# Antibody replacements against a DUF2147 protein

The target is a DUF2147 domain-containing protein from Hyphomicrobiales.

Target sequence: MRIHKTSARAALFGFATLAFACTGSALAQDVSGTWLRDTGASRVRFAKCGEAMCGMLAWLKDTNGPAKVGQRIFYDMKPSGAGKWSGSAFNPEDGKTYSGTMSLSGDILTTSGCVLGGMICRSVKWSRAN

Starting antibody Fv, numbered sequentially along each chain: VH: EVQLVQSGAEVKKPGASVKVSCKASGYTFTDSIPHWVRQAPGQGLEWIGGIIVARRTAFYRRKFQGRVTMTADTSTSTVYMELSSLRSEDTAVYYCARGTDDSDTYFLYWGQGTLVTVSS VL: DVQVTQSPSSLSASVGDRVTITCRSSQSTDGLLFGQLLSWYLHKPGKAPQLLIYEASKRASGVPDRFSGSGSGTDFTLTISSLQPEDFATYYCQQASLISYTFGQGTKVEIK

Predicted starting complex, target first:
């Protein structure tokens, strides 16, 4: 689990000339589909929900806990950079909603729940399951 | 090499305050979240709170809310814990601790401990 | 507040014994979001605590392989497969959430 360090400074410098308008489309890597948690204990399915992505619990290895299949876990995940999304994440274990982020790198999806304005985040990893 | 070096033992009377320091080296202090944990005689370990150094934002166990203040001085790489309105039950060894660069959910590095004795 | 209870509170054992300590939390940490947030420590008088196991089952660097952790949800176990003289100590489990941390009350392992 990683301490989220905010960063950022965007210093605008200069001159730009060119170009290109650029490439926003390349940011739209598709997170749709089913993802398997790295522990093998759960699967989440991402699909469009309006202009955003939402993640629904698709399968659980252990159905005795508070999480239920069909429950929405990730809400309103909107693009926030190349291969990145931000929105909300619901934790069935404590019944609370956190700010949520996710990032896609290759076939690994990393999702996080955060508090304190994003200063503390806890992350887990998923692989594509089809 | 990560080191956490704490200030020396303190003897206080009930109602006073104590401020314990923890000087860090061997890592980027501003990226860290130092925590404080104590152990009273005959008792187990008890988490007190932590501080996000980059934002100088502290968070505390509810039991200590209102009596504890944690601060950080980035020029000396030192975190402080101040506990006020001391009672005899606050007699304990106080440790500073931190996780790793990647995680704050467990405590890999610990200071040597500071004994605080509260007695009349 | 999360409550964390260890069992037993103390035990006596001999060098070479297999020792099992359990930790039960009032709140599950099987997180779709957060993973297994349970760790184990060894603590001897006059010394700082030492991390043994993190994320329920991962050994910290330098910890001998006789220490293993298992469990998920609310129930976790530390096992010492063959107790050594340096293993007589008090053991604590610790559960984390995002900004709340709770230790168990400890299990003292004494030489028989």
């Amino acid at each position: 689990m990683r301490i989220h360090k905010t960063s950022a400074r965007a210093a605008l410098f200069g001159f730009a000339t060119l170009a290109f308008a650029c490439t926003g489309s390349a940011l739209a890597q598709d997170v749709s589909g089913t993802w398997l948690r790295d522990t093998g204990a759960s699967r989440v399915r991402f699909a469009k929900c309006g202009e955003a992505m939402c993640g629904m619990l698709a399968w659980l290895k252990d159905t005795n806990g508070p999480a239920k299949v069909g429950q929405r876990i990730f809400y309103d995940m909107k693009p926030s950079g190349a291969g990145k999304w931000s929105g909300s994440a619901f934790n069935p274990e404590d019944g609370k909603t956190y700010s949520g982020t996710m990032s896609l790198s290759g076939d690994i999806l990393t999702t996080s729940g955060c508090v304190l304005g994003g200063m503390i985040c806890r992350s887990v990893k998923w692989s594509r399951a089809n | 090499e990560v080191q956490l070096v704490q200030s020396g033992a303190e003897v206080k009377k009930p109602g006073a305050s104590v401020k314990v320091s923890c000087k860090a080296s061997g890592y980027t202090f501003t990226d860290s979240i130092p925590h404080w944990v104590r152990q009273a005689p005959g008792q187990g370990l008890e988490w007190i709170g932590g501080i996000i150094v980059a934002r100088r934002t502290a968070f505390y166990r509810r039991k200590f809310q209102g009596r504890v203040t944690m601060t950080a001085d980035t020029s000396t790489s030192t975190v402080y814990m101040e506990l006020s309105s001391l009672r005899s039950e606050d007699t304990a060894v106080y440790y500073c601790a931190r996780g790793t660069d990647d995680s704050d959910t467990y405590f890999l590095y610990w200071g040597q401990g500071t004994l605080v004795t509260v007695s009349s | 507040d999360v409550q964390v209870t260890q069992s037993p509170s103390s035990l006596s054992a001999s060098v070479g014994d297999r020792v099992t300590i359990t930790c039960r939390s009032s709140q599950s940490t099987d997180g779709l979001l957060f993973g297994q947030l349970l760790s184990w420590y060894l603590h001897k008088p006059g010394k700082a605590p030492q991390l043994l196991i993190y994320e329920a089952s991962k050994r910290a660097s330098g910890v001998p392989d006789r220490f293993s952790g298992s469990g998920s949800g609310t129930d976790f176990t530390l096992t010492i497969s063959s107790l050594q003289p340096e293993d007589f100590a008090t053991y604590y489990c610790q559960q984390a959430s995002l900004i709340s941390y709770t230790f168990g009350q400890g299990t003292k392992v004494e030489i028989k």

All structures and effects on binding here are computed, not measured, and reflect how a prediction model judges the interface.

## VH unchanged, VL G35S

Problem: Does VL G35S reduce the binder's affinity for the target?

Solution: No, it raises the predicted affinity. In CDR-L1, glycine and serine alike only graze target R37 and V124. Elsewhere, VL L33 gains packing against target I73, and VL I99 against target I120. Serine is less flexible than glycine, so it may help by steadying the loop. This candidate becomes the working design.

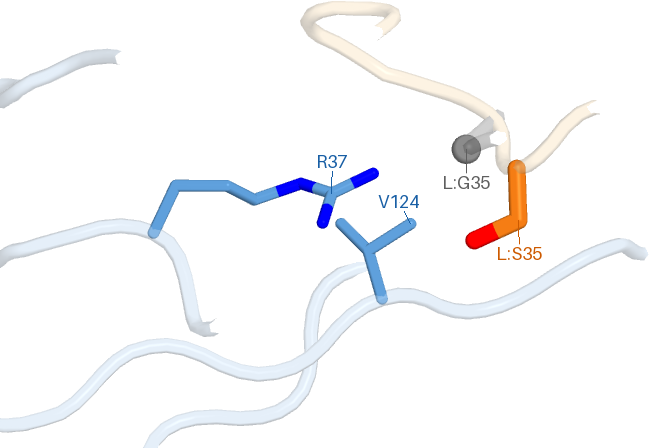
VL G35S near target R37 and V124, with the old side chain gray, the new one orange and target residues blue. Each close-up shows one of several predicted models, with close polar atoms joined by dashes; the text counts only contacts that most of the models share.

## VH I52R and VL F34L

Problem: How would VH I52R with VL F34L change the interaction?

Solution: The pair is predicted to weaken it greatly. VH I52, in CDR-H2, rests against target M119 and I120, whereas arginine hardly reaches M119. Leucine at VL 34 keeps target Y98 and R122 but loses N91 and G113, and the binder shifts on the target. A charge probably suits the hydrophobic patch poorly, though either replacement could be responsible. Neither is kept.

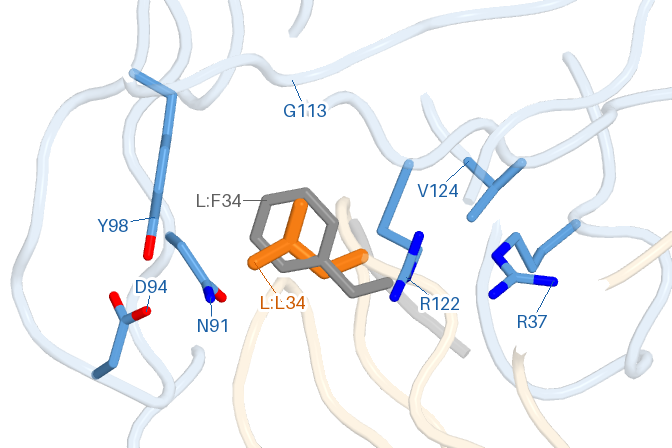
VL F34L among target residues including N91, Y98, G113 and R122.

## VL L33H and L98N

Problem: In which direction do VL L33H and L98N push binding?

Solution: Sharply downward, in the model. Histidine retains the packing against target I73, F74, A89 and N91 and adds hydrogen bonds to the target backbone. In CDR-L3, asparagine keeps a backbone hydrogen bond to target R122 but gives up leucine's packing against Y98, V115, I120, C121 and R122. That loss is a plausible cause, although it is not tested alone. Both replacements are dropped.

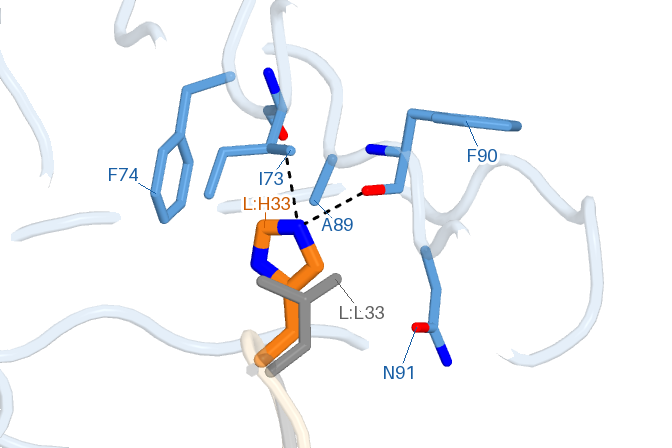
VL L33H beside target I73, F74, A89, F90 and N91.

## VL L32I

Problem: Does VL L32I reduce affinity?

Solution: No, predicted affinity stays about the same. Isoleucine covers the same nonpolar patch of target L57, I73 and P92 and keeps the backbone hydrogen bond to R37, though not the one to E93. Similar size and chemistry probably explain the tolerance. The working design retains leucine.

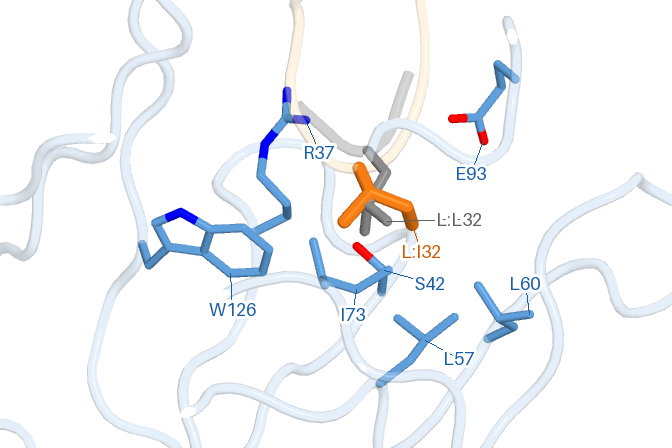
VL L32I with nearby target residues, including R37, L57, I73 and E93.

## VL D30Q and L33W

Problem: How would VL D30Q with L33W change the interaction?

Solution: They would be expected to weaken it severely. VL 30 makes only glancing contact before and after. Tryptophan at VL 33 adds packing and a hydrogen bond with target F90, but both it and VL L32 lose target I73. The bulky ring may displace the loop, though the glutamine's share is unknown. The working design is unchanged.

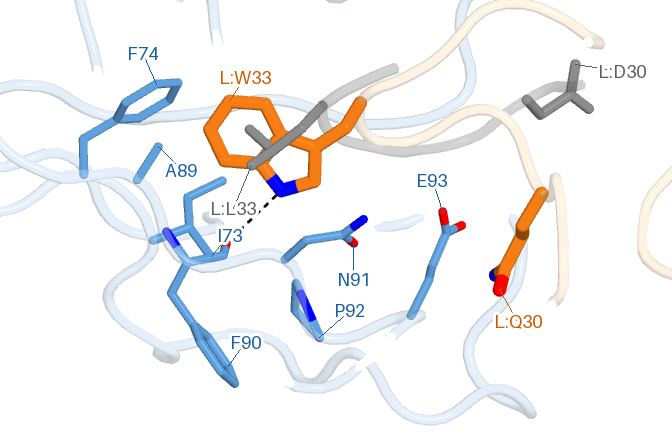
VL L33W and D30Q with target residues including I73, F74, F90 and E93.

## VL L32H and S97Q

Problem: In which direction do VL L32H and S97Q push binding?

Solution: Nowhere much; predicted binding stays put. Histidine holds on to target L57, trades I73 and P92 for A41, S42 and L60, and hydrogen-bonds to S42. Backbone bonds from CDR-L1 to target R37 and E93 disappear, as does the one from VL 97 in CDR-L3 to target R122. The new contacts may offset these losses. Neither replacement is carried forward.

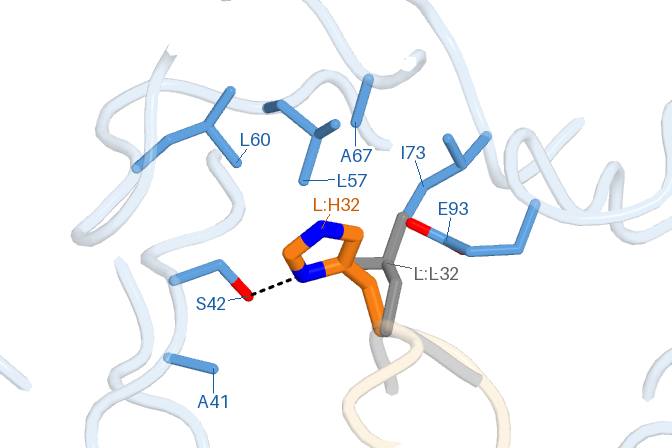
VL L32H amid target residues including A41, S42, L57 and L60.

## VL D30N

Problem: Does VL D30N lower affinity for the target?

Solution: No, it leaves the computed affinity roughly as is. Aspartate only brushes target T39 and E93. Asparagine removes the charge and forms a backbone hydrogen bond to target E93, while VL L32 loses its bond to target R37. This looks like an even trade, and aspartate stays.

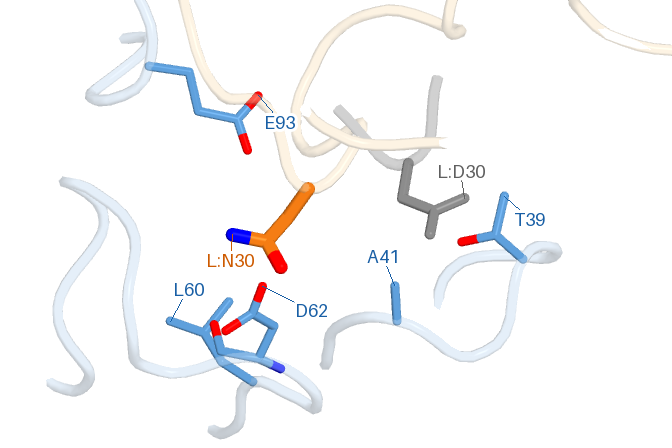
VL D30N near target T39, A41, L60, D62 and E93.

## VL Y101E

Problem: How would VL Y101E change the interaction?

Solution: It likely wouldn't, according to the prediction. This CDR-L3 tyrosine hydrogen-bonds to target R122. Glutamate could in principle pair with arginine, but it finds no lasting contact, which suggests that the tyrosine's bond is dispensable. With nothing gained, the working design keeps tyrosine.

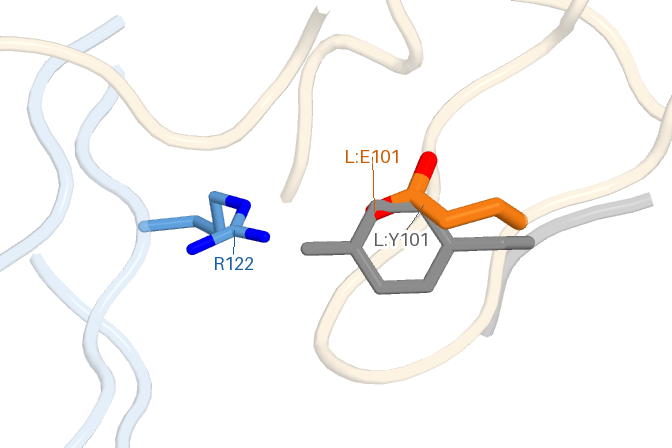
VL Y101E and target R122.

## VL L33V

Problem: In which direction does VL L33V push binding?

Solution: Upward, as modelled. Valine gives up target I73 and F74, stays against A89 and N91, and forms a backbone-to-backbone hydrogen bond with G113. VL L98 takes over from VL F34 in packing against target G113. VL S28 also gains a backbone bond to target E93 as VL L32 loses one to target R37. The shorter side chain may let the loop settle closer to the target strand. Valine joins VL S35 in the working design.

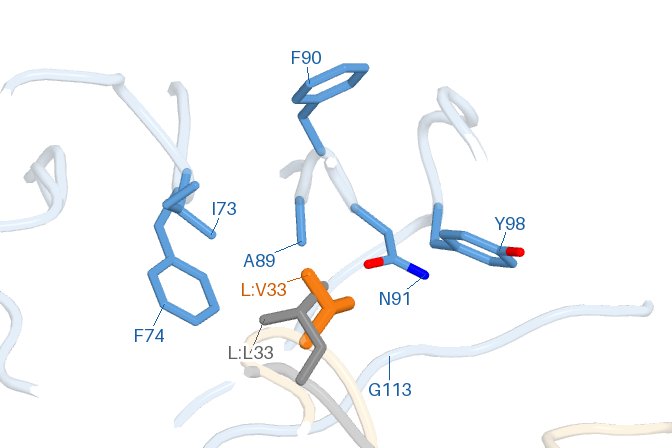
VL L33V with target residues including A89, N91, Y98 and G113.

## VL L32I and S97D

Problem: Do VL L32I and S97D together reduce affinity?

Solution: Yes, predicted affinity falls steeply. Isoleucine keeps leucine's packing and adds target W126, but aspartate loses serine's backbone bond to target R122. The bond between VL V33 and target G113 also goes. Since VL L32I alone is neutral in an earlier candidate, suspicion falls on aspartate, although that comparison lacks VL V33. The lost R122 bond seems an incomplete explanation, because the VL S97Q candidate tolerates it. The pair is set aside.

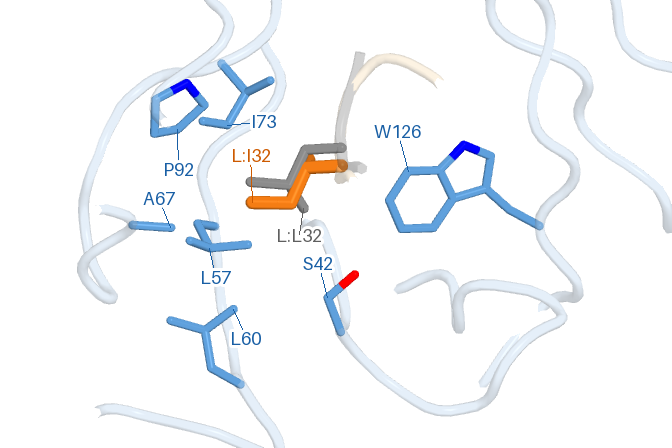
VL L32I among target residues including L57, I73, P92 and W126.

## VH S32D and VL L37Y

Problem: How would VH S32D with VL L37Y change the interaction?

Solution: They are predicted to strengthen it. VH 32, in CDR-H1, has no stable target contact in either form. VL L37 also has none in the working design, but tyrosine reaches from CDR-L1 to lie against target R122. VL D30 gains a backbone bond to target R37, and VL V33 meets target Y98. Aromatic rings pack well against arginine, making tyrosine the likelier contributor, but no candidate isolates it. Both enter the working design.

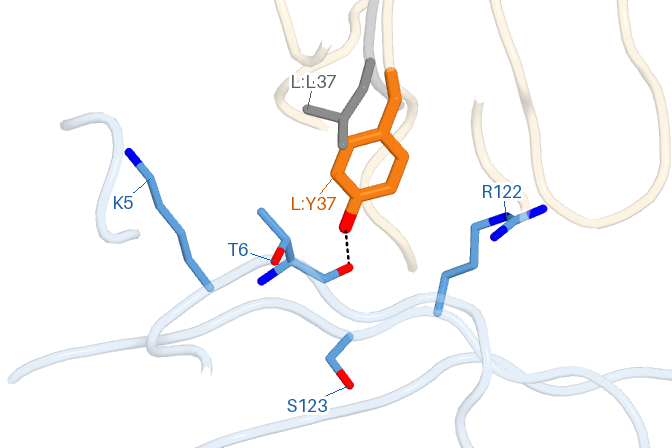
VL L37Y near target K5, T6, R122 and S123.

## VH D102Q

Problem: In which direction does VH D102Q push binding?

Solution: Neither way; computed binding is about level. The CDR-H3 aspartate only skims target M1, and glutamine makes no persistent contact, so there seems little to gain or lose. The replacement is not kept.

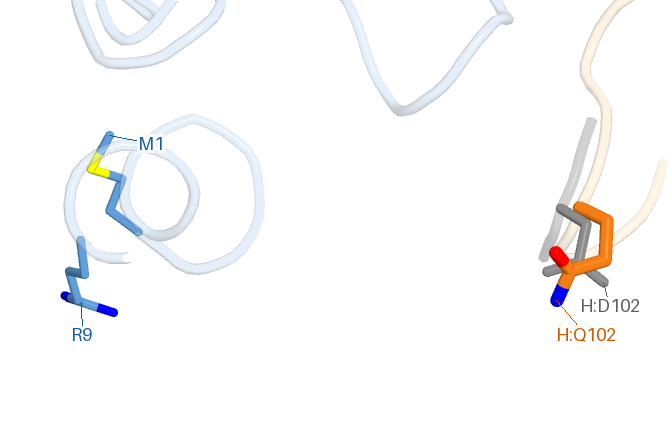
VH D102Q with target M1 and R9.

## VL T29R

Problem: Does VL T29R reduce affinity?

Solution: Yes, the predicted drop is large. Where threonine merely grazes target R37, arginine makes a backbone hydrogen bond to it. However, VL D30 loses its own bond to that residue, and VL V33 loses both its packing with target Y98 and its bond to target G113. The long, charged side chain may disturb how CDR-L1 sits. Threonine stays.

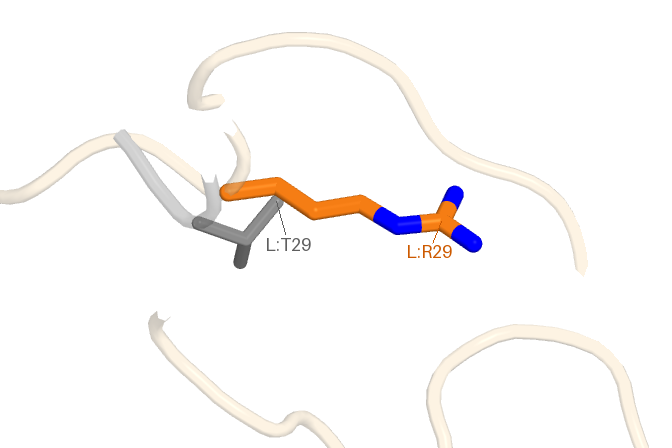
VL T29R, with no target residue close enough to be drawn.

## VL F34V and S35A

Problem: How would VL F34V with S35A change the interaction?

Solution: They would weaken it, by the model's estimate. Valine still contacts target Y98 and R122, though it is smaller than phenylalanine. In the working design, VL S35 now hydrogen-bonds to target R37 and the backbone of S123, and alanine, lacking a hydroxyl, makes neither bond. VL D30, V33 and L98 also lose contacts. The missing hydroxyl, the missing ring or both may be responsible, and neither replacement is kept.

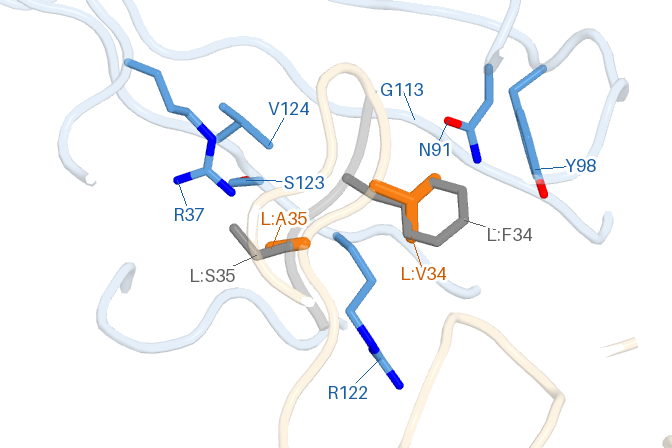
VL F34V and S35A with target residues including R37, Y98, R122 and S123.

## What this target wants from a binder

The best design overall carries VL G35S, L33V and L37Y with VH S32D, and is predicted to bind far better than the start.

Its sequence: VH: EVQLVQSGAEVKKPGASVKVSCKASGYTFTDDIPHWVRQAPGQGLEWIGGIIVARRTAFYRRKFQGRVTMTADTSTSTVYMELSSLRSEDTAVYYCARGTDDSDTYFLYWGQGTLVTVSS VL: DVQVTQSPSSLSASVGDRVTITCRSSQSTDGLVFSQYLSWYLHKPGKAPQLLIYEASKRASGVPDRFSGSGSGTDFTLTISSLQPEDFATYYCQQASLISYTFGQGTKVEIK

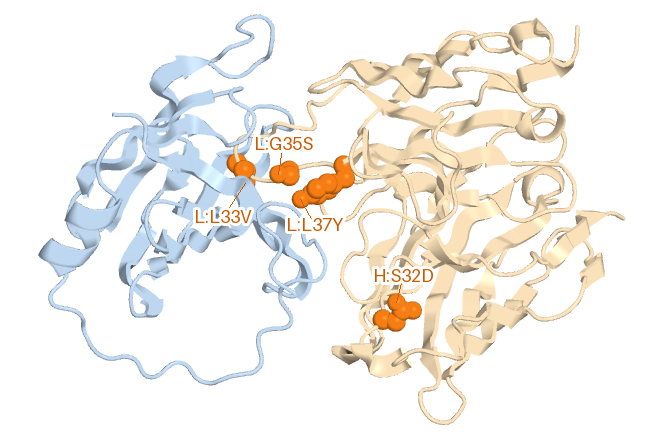
The whole final complex, with the target pale blue, the binder pale orange and side chains that differ from the start as orange spheres.

The predictions favor an interface carried mainly by CDR-L1 and CDR-L3. They prefer a compact hydrophobic side chain at VL 33, whose backbone can then pair with target G113, and a small hydroxyl-bearing one at VL 35, near target R37 and S123. Leucine at VL 32 covers target L57, I73 and P92, with some tolerance for alternatives.

The favored design surrounds target R122 with aromatic VL F34 and Y37, hydrophobic VL L98, backbone bonds from VL S97 and L98, and a salt bridge from VH D104. VH I52 and F59 supply nonpolar cover for the patch at target M119 and I120. Support for these choices comes from paired replacements or contacts alone, so it is less certain.

The predictions argue against arginine at VL 29. With the same caution about pairs, they also disfavor large rings at VL 33, smaller side chains at VL 34, aspartate at VL 97, a polar residue at VL 98 and arginine at VH 52. A new hydrogen bond is not enough for a predicted gain when the surrounding contacts suffer.